# Shaping a helical minibinder around an exposed phenylalanine

A phenylalanine juts from a strand of the target, a pyridoxamine 5'-phosphate oxidase family protein from Haloferacales, and all three helices of the starting 68-residue minibinder touched it.

Target sequence: MDSQQSVSLSEDELEMFLGTGGTGTLAFGTDRSEPPYAIPVSYGFDSETRQFFFRLAHAPRSDELPSKPTQNPVTFVTFSETPTGWHSAIASGTLTGISEPAVDDVAAEALRRIHIPLVDIYDHPTKEVEFAFFRLDPETLSGRKEAHVDD

Starting binder: SRLENFLKGFSREEKEALAVIEEQSRKALKRFRDYYKKAGDEERLRAVEEFLAQVEEQIEALEEALAQ

Structure prediction before any mutation:
Amino acid sequence: MDSQQSVSLSEDELEMFLGTGGTGTLAFGTDRSEPPYAIPVSYGFDSETRQFFFRLAHAPRSDELPSKPTQNPVTFVTFSETPTGWHSAIASGTLTGISEPAVDDVAAEALRRIHIPLVDIYDHPTKEVEFAFFRLDPETLSGRKEAHVDD
Amino acid sequence: SRLENFLKGFSREEKEALAVIEEQSRKALKRFRDYYKKAGDEERLRAVEEFLAQVEEQIEALEEALAQ
């Protein structure tokens, strides 16, 4: 304990930081020696369920996305500056898909509470892109904040 | 920078992994920026440029933190 590197966020601080949504990076693990595949995403966060929601583009011939985003574990990271300093959150788990008619009541209520700020982050015409919603119920979720030395 | 100091709280392994994934985000965001600029979609262009600036700041801070 020779120096303090960062301070863990409490559950309340983490929820306040994540809010109802924002931006970050979603990384898909691989079983090979290849580096993980990662994409910039907008996310929604629901404090009642503590779940993340993503609207992901599914292009038919996109080699930049895994063909089945639910097959590999993912890590989501987000950093941003707040009035009290830099904050981060890191979540890990597996995505599950959400279908319109098959969305359970819990997911449907969560989707009404969240706000995904960058609705369409992709480099294809909207007509050529199919979208799907995915939920991350994190197996791990933690946050850090800048150590504050004022006073 | 303050972001660089904050990142010192991460292990070297964590910083290296973060640098790899954020570089992939930067590349994708540059493609999205070029696409929305060409399409004339000013709302999405502005959002992507803001996001790209954040990711570039994170990459720079990670690189500085790893160099120490």

That phenylalanine was target F79. Binder helix 1 lay beside it on target W86 and R144, while helix 2 ran across target P40 toward the loop from I116 to Y122. All structures here were computed, and every verdict on binding came from prediction, not measurement. Each step mutated the parent sequence, meaning the best design up to that point.

## The strands and the far loop

Step 1 made F6R/E14K. Binder F6 had nestled among target F79, W86, S88 and R144, and binder E14 had formed a salt bridge with R144. Predicted affinity was far lower, and the variant could not be placed reliably. Both mutations brought positive charge toward a target arginine, though their effects could not be separated here.

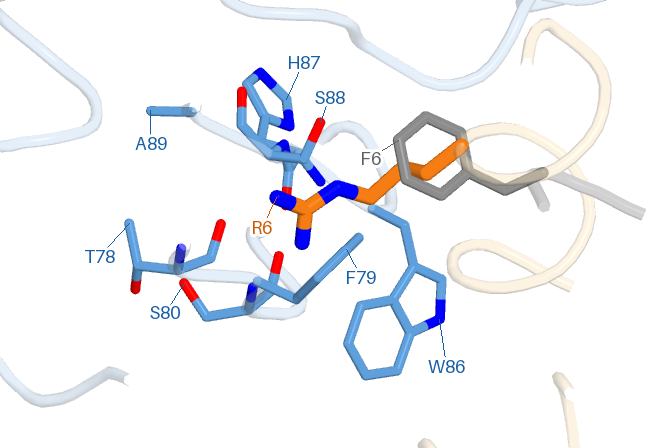
F6R laid onto the parent's pose near target F79, W86 and S88, with the old side chain gray, the new one orange and target residues blue. These views use one predicted model apiece and draw its polar contacts as dashes; the discussion ignores those that don't recur across predictions.

Step 2 tried Y35H in helix 2, where the tyrosine had rested against target D123, H124 and P125. The design ranked better and became the parent sequence. Histidine packed on target Y122 and D123, so a smaller polar ring may have fitted this loop more comfortably.

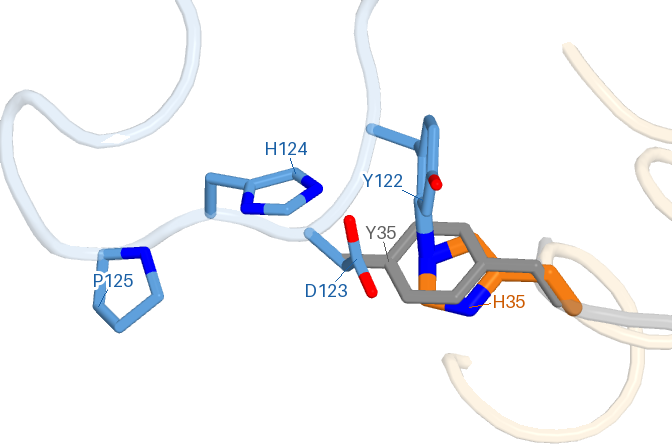
Y35H beside target Y122, D123, H124 and P125.

Step 3, A28V, enlarged a binder alanine that sat on target P40. It ranked far worse. Valine still touched P40, but binder I21 lost target V77, and binder F32, Y36 and R44 gained contacts around target P117 and L118. The branched side chain probably shifted the helix at a spot with little spare room.

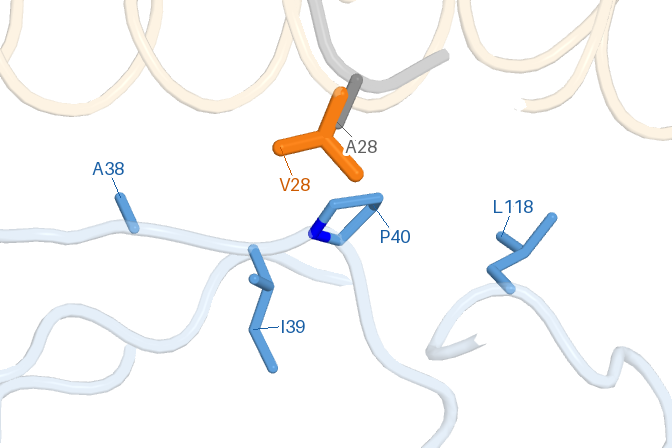
A28V next to target A38, I39 and P40.

In step 4, L18V shortened the binder leucine spanning target V77 and F79. The result was a much lower predicted affinity. Valine reached only F79, and binder I21 slid from target V77 to T75. Leucine's length seemed necessary to cover this hydrophobic patch.

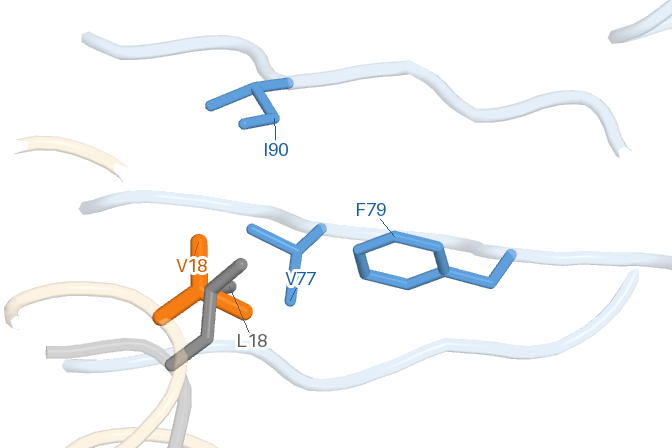
L18V facing target V77, F79 and I90.

Step 5 introduced R2Y, replacing an arginine that had packed against target E146 and made a salt bridge with it. The variant ranked far below its parent and had no dependable pose. Tyrosine cannot supply the positive charge, which had probably helped pin the start of helix 1.

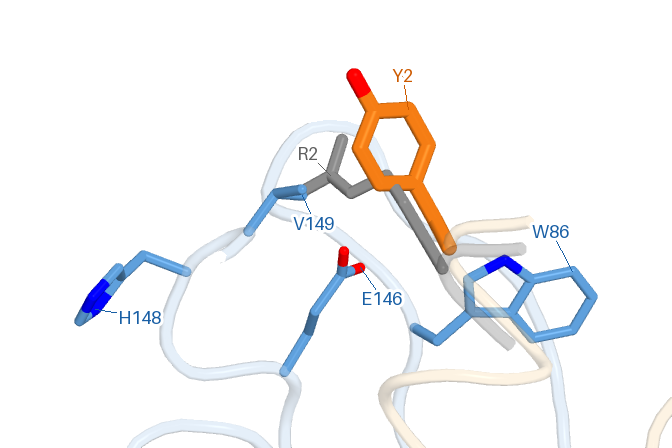
R2Y near target W86 and E146.

Step 6 combined L18W/H35F/Y36K. Binder L18 had covered target V77 and F79, H35 had touched Y122 and D123, and Y36 had packed on I121 and hydrogen-bonded to its backbone. Predicted affinity fell sharply, and the binder's placement became uncertain. Tryptophan may have been too bulky, but either loop-facing mutation could also have contributed.

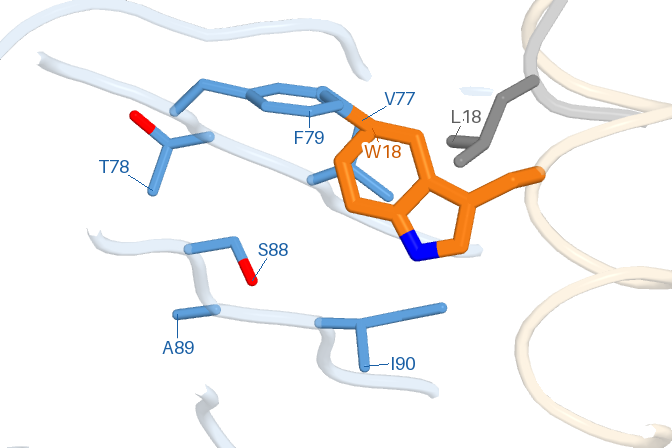
L18W by target V77, F79 and I90.

## Around R144 and W86

Step 7 was F10E, in the loop after binder helix 1, where the ring had leaned on target R144. This ranked far worse. Glutamate only grazed R144, which also lost its backbone hydrogen bond from binder G9 and its salt bridge with binder E14. Despite the attractive charge, the acid apparently could not replace a ring that held this corner in shape.

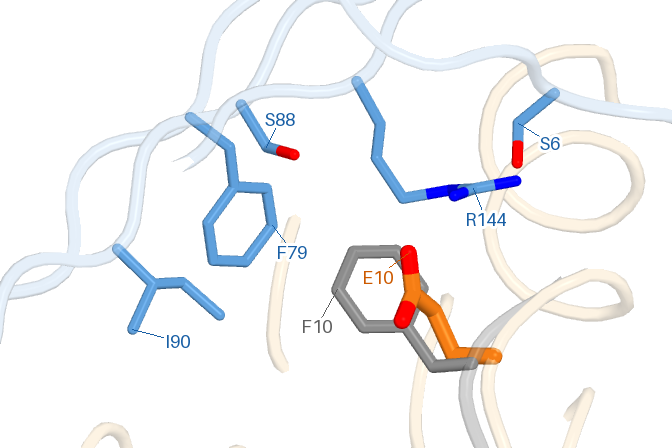
F10E among target F79, I90 and R144.

Step 8 paired L3E with R44E. Binder L3 had packed on target W86, while R44 had just brushed P117, L118 and I121. The pair gave far lower predicted affinity. Neither glutamate kept a stable contact, and binder R2 lost its hold on target E146. Removing hydrophobic cover from W86 was a plausible cause, though R44E was never tested alone.

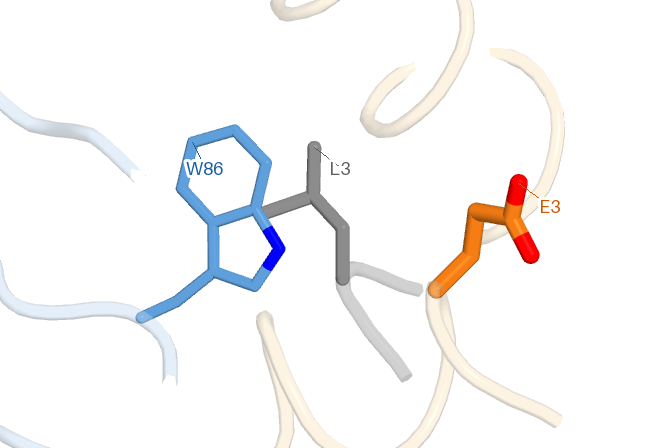
L3E beside target W86.

## The P40 and F79 surfaces

Step 9 made F51M in helix 3, whose ring had lain over target T23, G24 and P40. The ranking was much worse. Methionine kept T23 and P40 and reached L118, but left G24, and binder I21 lost target V77. Glycine leaves a shallow surface that a flat ring probably covered better than a flexible chain.

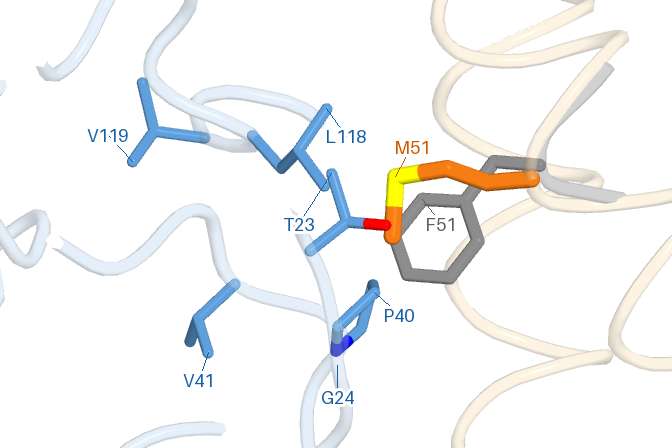
F51M over target T23, G24, P40 and L118.

Step 10 put L18D at the binder position covering target V77 and F79. Predicted affinity dropped steeply, with no trustworthy bound arrangement. Aspartate is short as well as charged, and burying it against hydrophobic side chains would be costly.

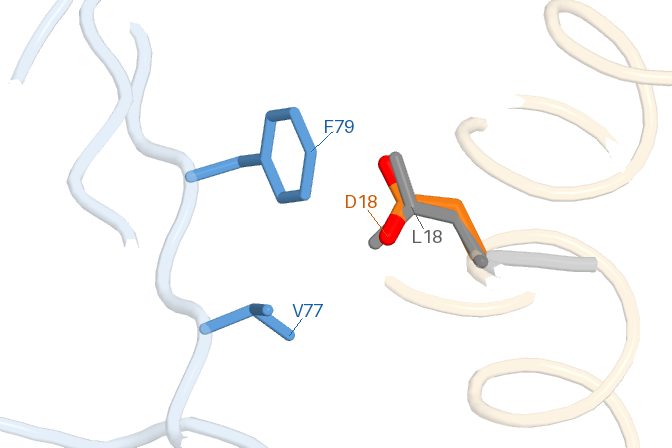
L18D laid onto the parent's pose at target V77 and F79.

Step 11 tested F6R alone, removing the ring tucked between target F79, W86 and R144. It ranked far worse, again without a reliable pose. This mutation was therefore damaging even without E14K, probably because it exchanged aromatic packing for a positive charge near target R144 and K145.

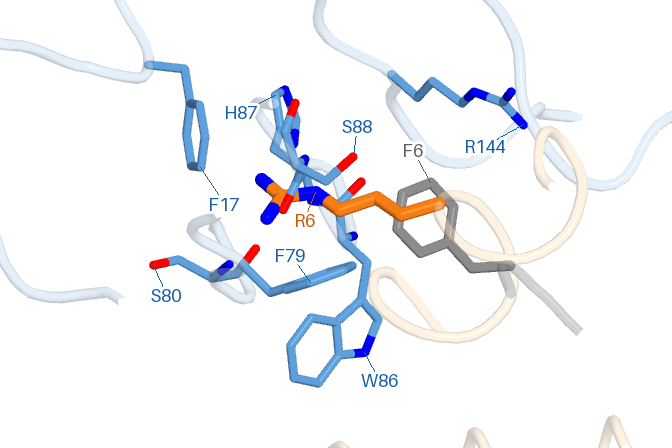
F6R laid onto the parent's pose among target F79, W86, S88 and R144.

Step 12 brought L7P/K8E into helix 1, where L7 had touched target F79 and K8 had touched target Q5. Predicted affinity was far lower, and no convincing complex emerged. Proline could have broken the helix carrying binder F6, although the charge reversal remained a suspect too.

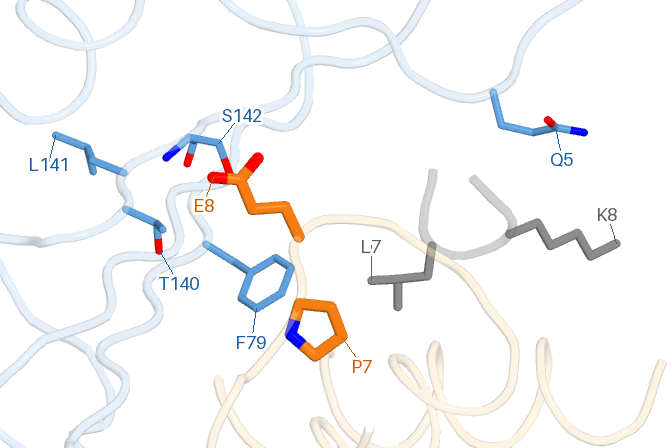
L7P and K8E laid onto the parent's pose near target Q5 and F79.

## Along helix 2

Step 13 made E22H/F32R. Binder E22 had hydrogen-bonded to target T25, and F32 had packed on target V119. Predicted affinity was higher, and both mutations joined Y35H in the parent sequence. H22 packed on target F79, while R32 lay on P40, hydrogen-bonded to its backbone and formed a salt bridge with D63. Added ring packing, added polar contacts or both could have explained the gain.

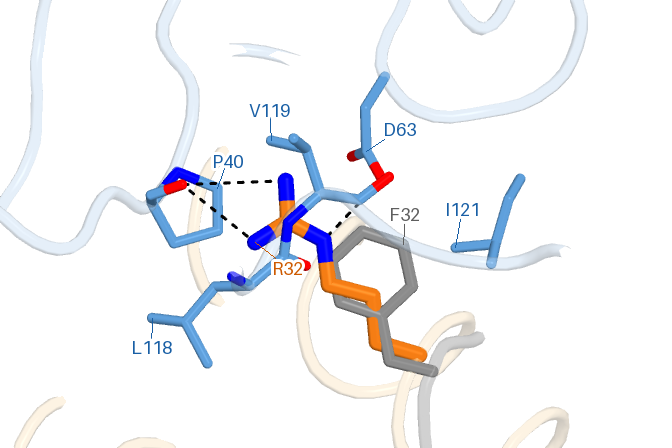
F32R near target P40, D63 and V119.

In step 14, E14D/L29P altered the binder's salt-bridge partner for target R144 and a leucine resting on target P40. The design ranked far worse. The shorter acid made no lasting contact. P29 still touched P40, but binder I21 lost target A38 and V77, and binder Q24 lost its hydrogen bond to the P36 backbone. Those shifts were consistent with proline distorting helix 2, though the lost salt bridge may also have mattered.

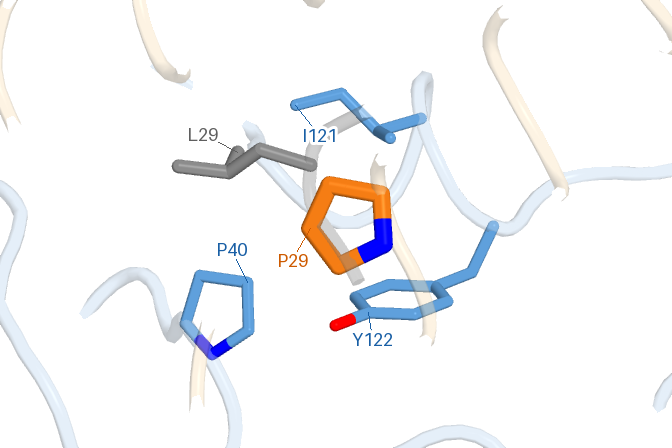
L29P beside target P40, I121 and Y122.

## Where helix 3 meets the site

Step 15 introduced F6W/F51W/Q54W. Binder F6 had filled the hollow by target F79 and W86, F51 had covered T23, G24 and P40, and Q54 had skimmed T23. A large drop in predicted affinity followed. W54 reached target F79, but W6 lost it, W51 left G24, and the hydrogen bond from binder G9 to target R144 disappeared. Together the larger rings probably crowded the interface.

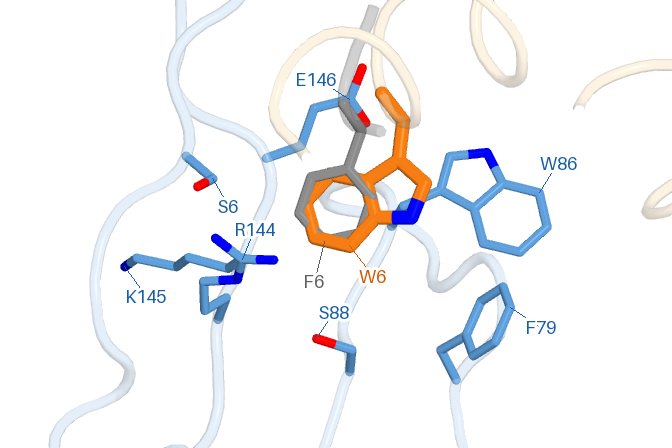
F6W among target F79, W86, S88 and R144.

Step 16 combined E14L/Y36L/A47Q. Binder E14 had paired with target R144, Y36 had only lightly met D120 and I121, and A47 had made no consistent contact. The variant ranked much worse and lacked a credible pose. Losing the salt bridge was one candidate, but E14 was never mutated on its own.

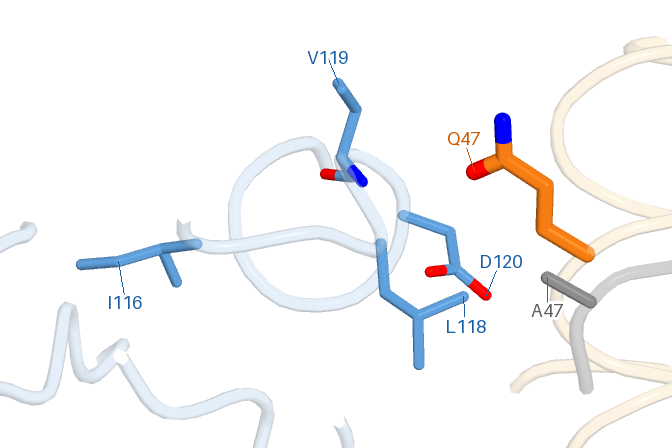
A47Q near target I116, L118, V119 and D120.

Step 17 made V20A/Q54L/Q58V. Binder V20 and Q54 had been in only marginal contact with target P36 and T23 respectively, while Q58 had packed on F79. This design ranked better, and all three mutations were kept. A20 settled against P36, and both L54 and V58 packed on F79. A more hydrophobic rim around that ring likely helped, although no single mutation could be credited.

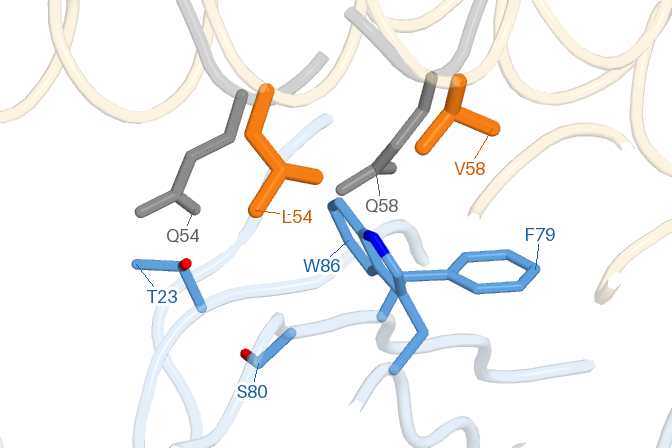
Q54L and Q58V near target T23, F79 and W86.

## What this target wants

The best design overall came from step 17 and carried V20A/E22H/F32R/Y35H/Q54L/Q58V. It ranked far better than the start, with a confidently predicted interface.

Final binder: SRLENFLKGFSREEKEALAAIHEQSRKALKRRRDHYKKAGDEERLRAVEEFLALVEEVIEALEEALAQ

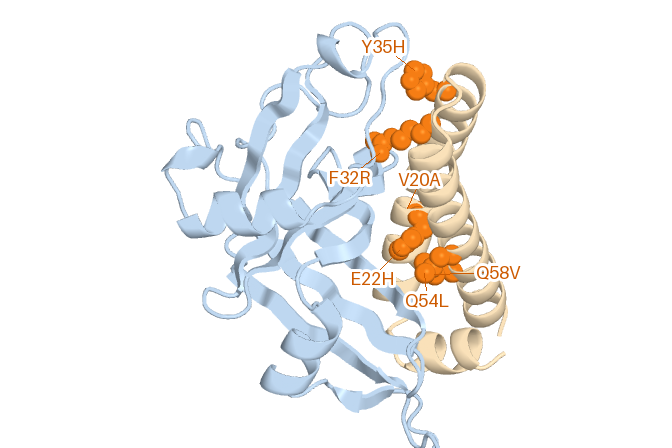
The final complex, with the target pale blue, the binder pale orange and side chains that differ from the start as orange spheres.

The predictions favored a close-fitting, largely hydrophobic collar around target F79. Binder F6, F10 and L18 had the strongest support, each from single mutations. L7, H22, L54 and V58 completed the collar, and L3 covered neighbouring W86. At target P40, the preference was for a small residue at binder position 28 and a phenylalanine at 51 that also covered G24.

Polar side chains suited the edges: arginine at binder position 2 for target E146, histidine at 35 against the loop and, with less direct evidence, arginine at 32 reaching target backbone oxygens. Binder E14 was retained, but its salt bridge with R144 was absent from the final model, leaving its importance unsettled.

The predictions argued against charge at binder positions 6, 10 and 18, a shorter side chain at 18 and extra bulk at 28. Helix prolines and tryptophans in already filled sites also looked best avoided, though they were tried only alongside other mutations.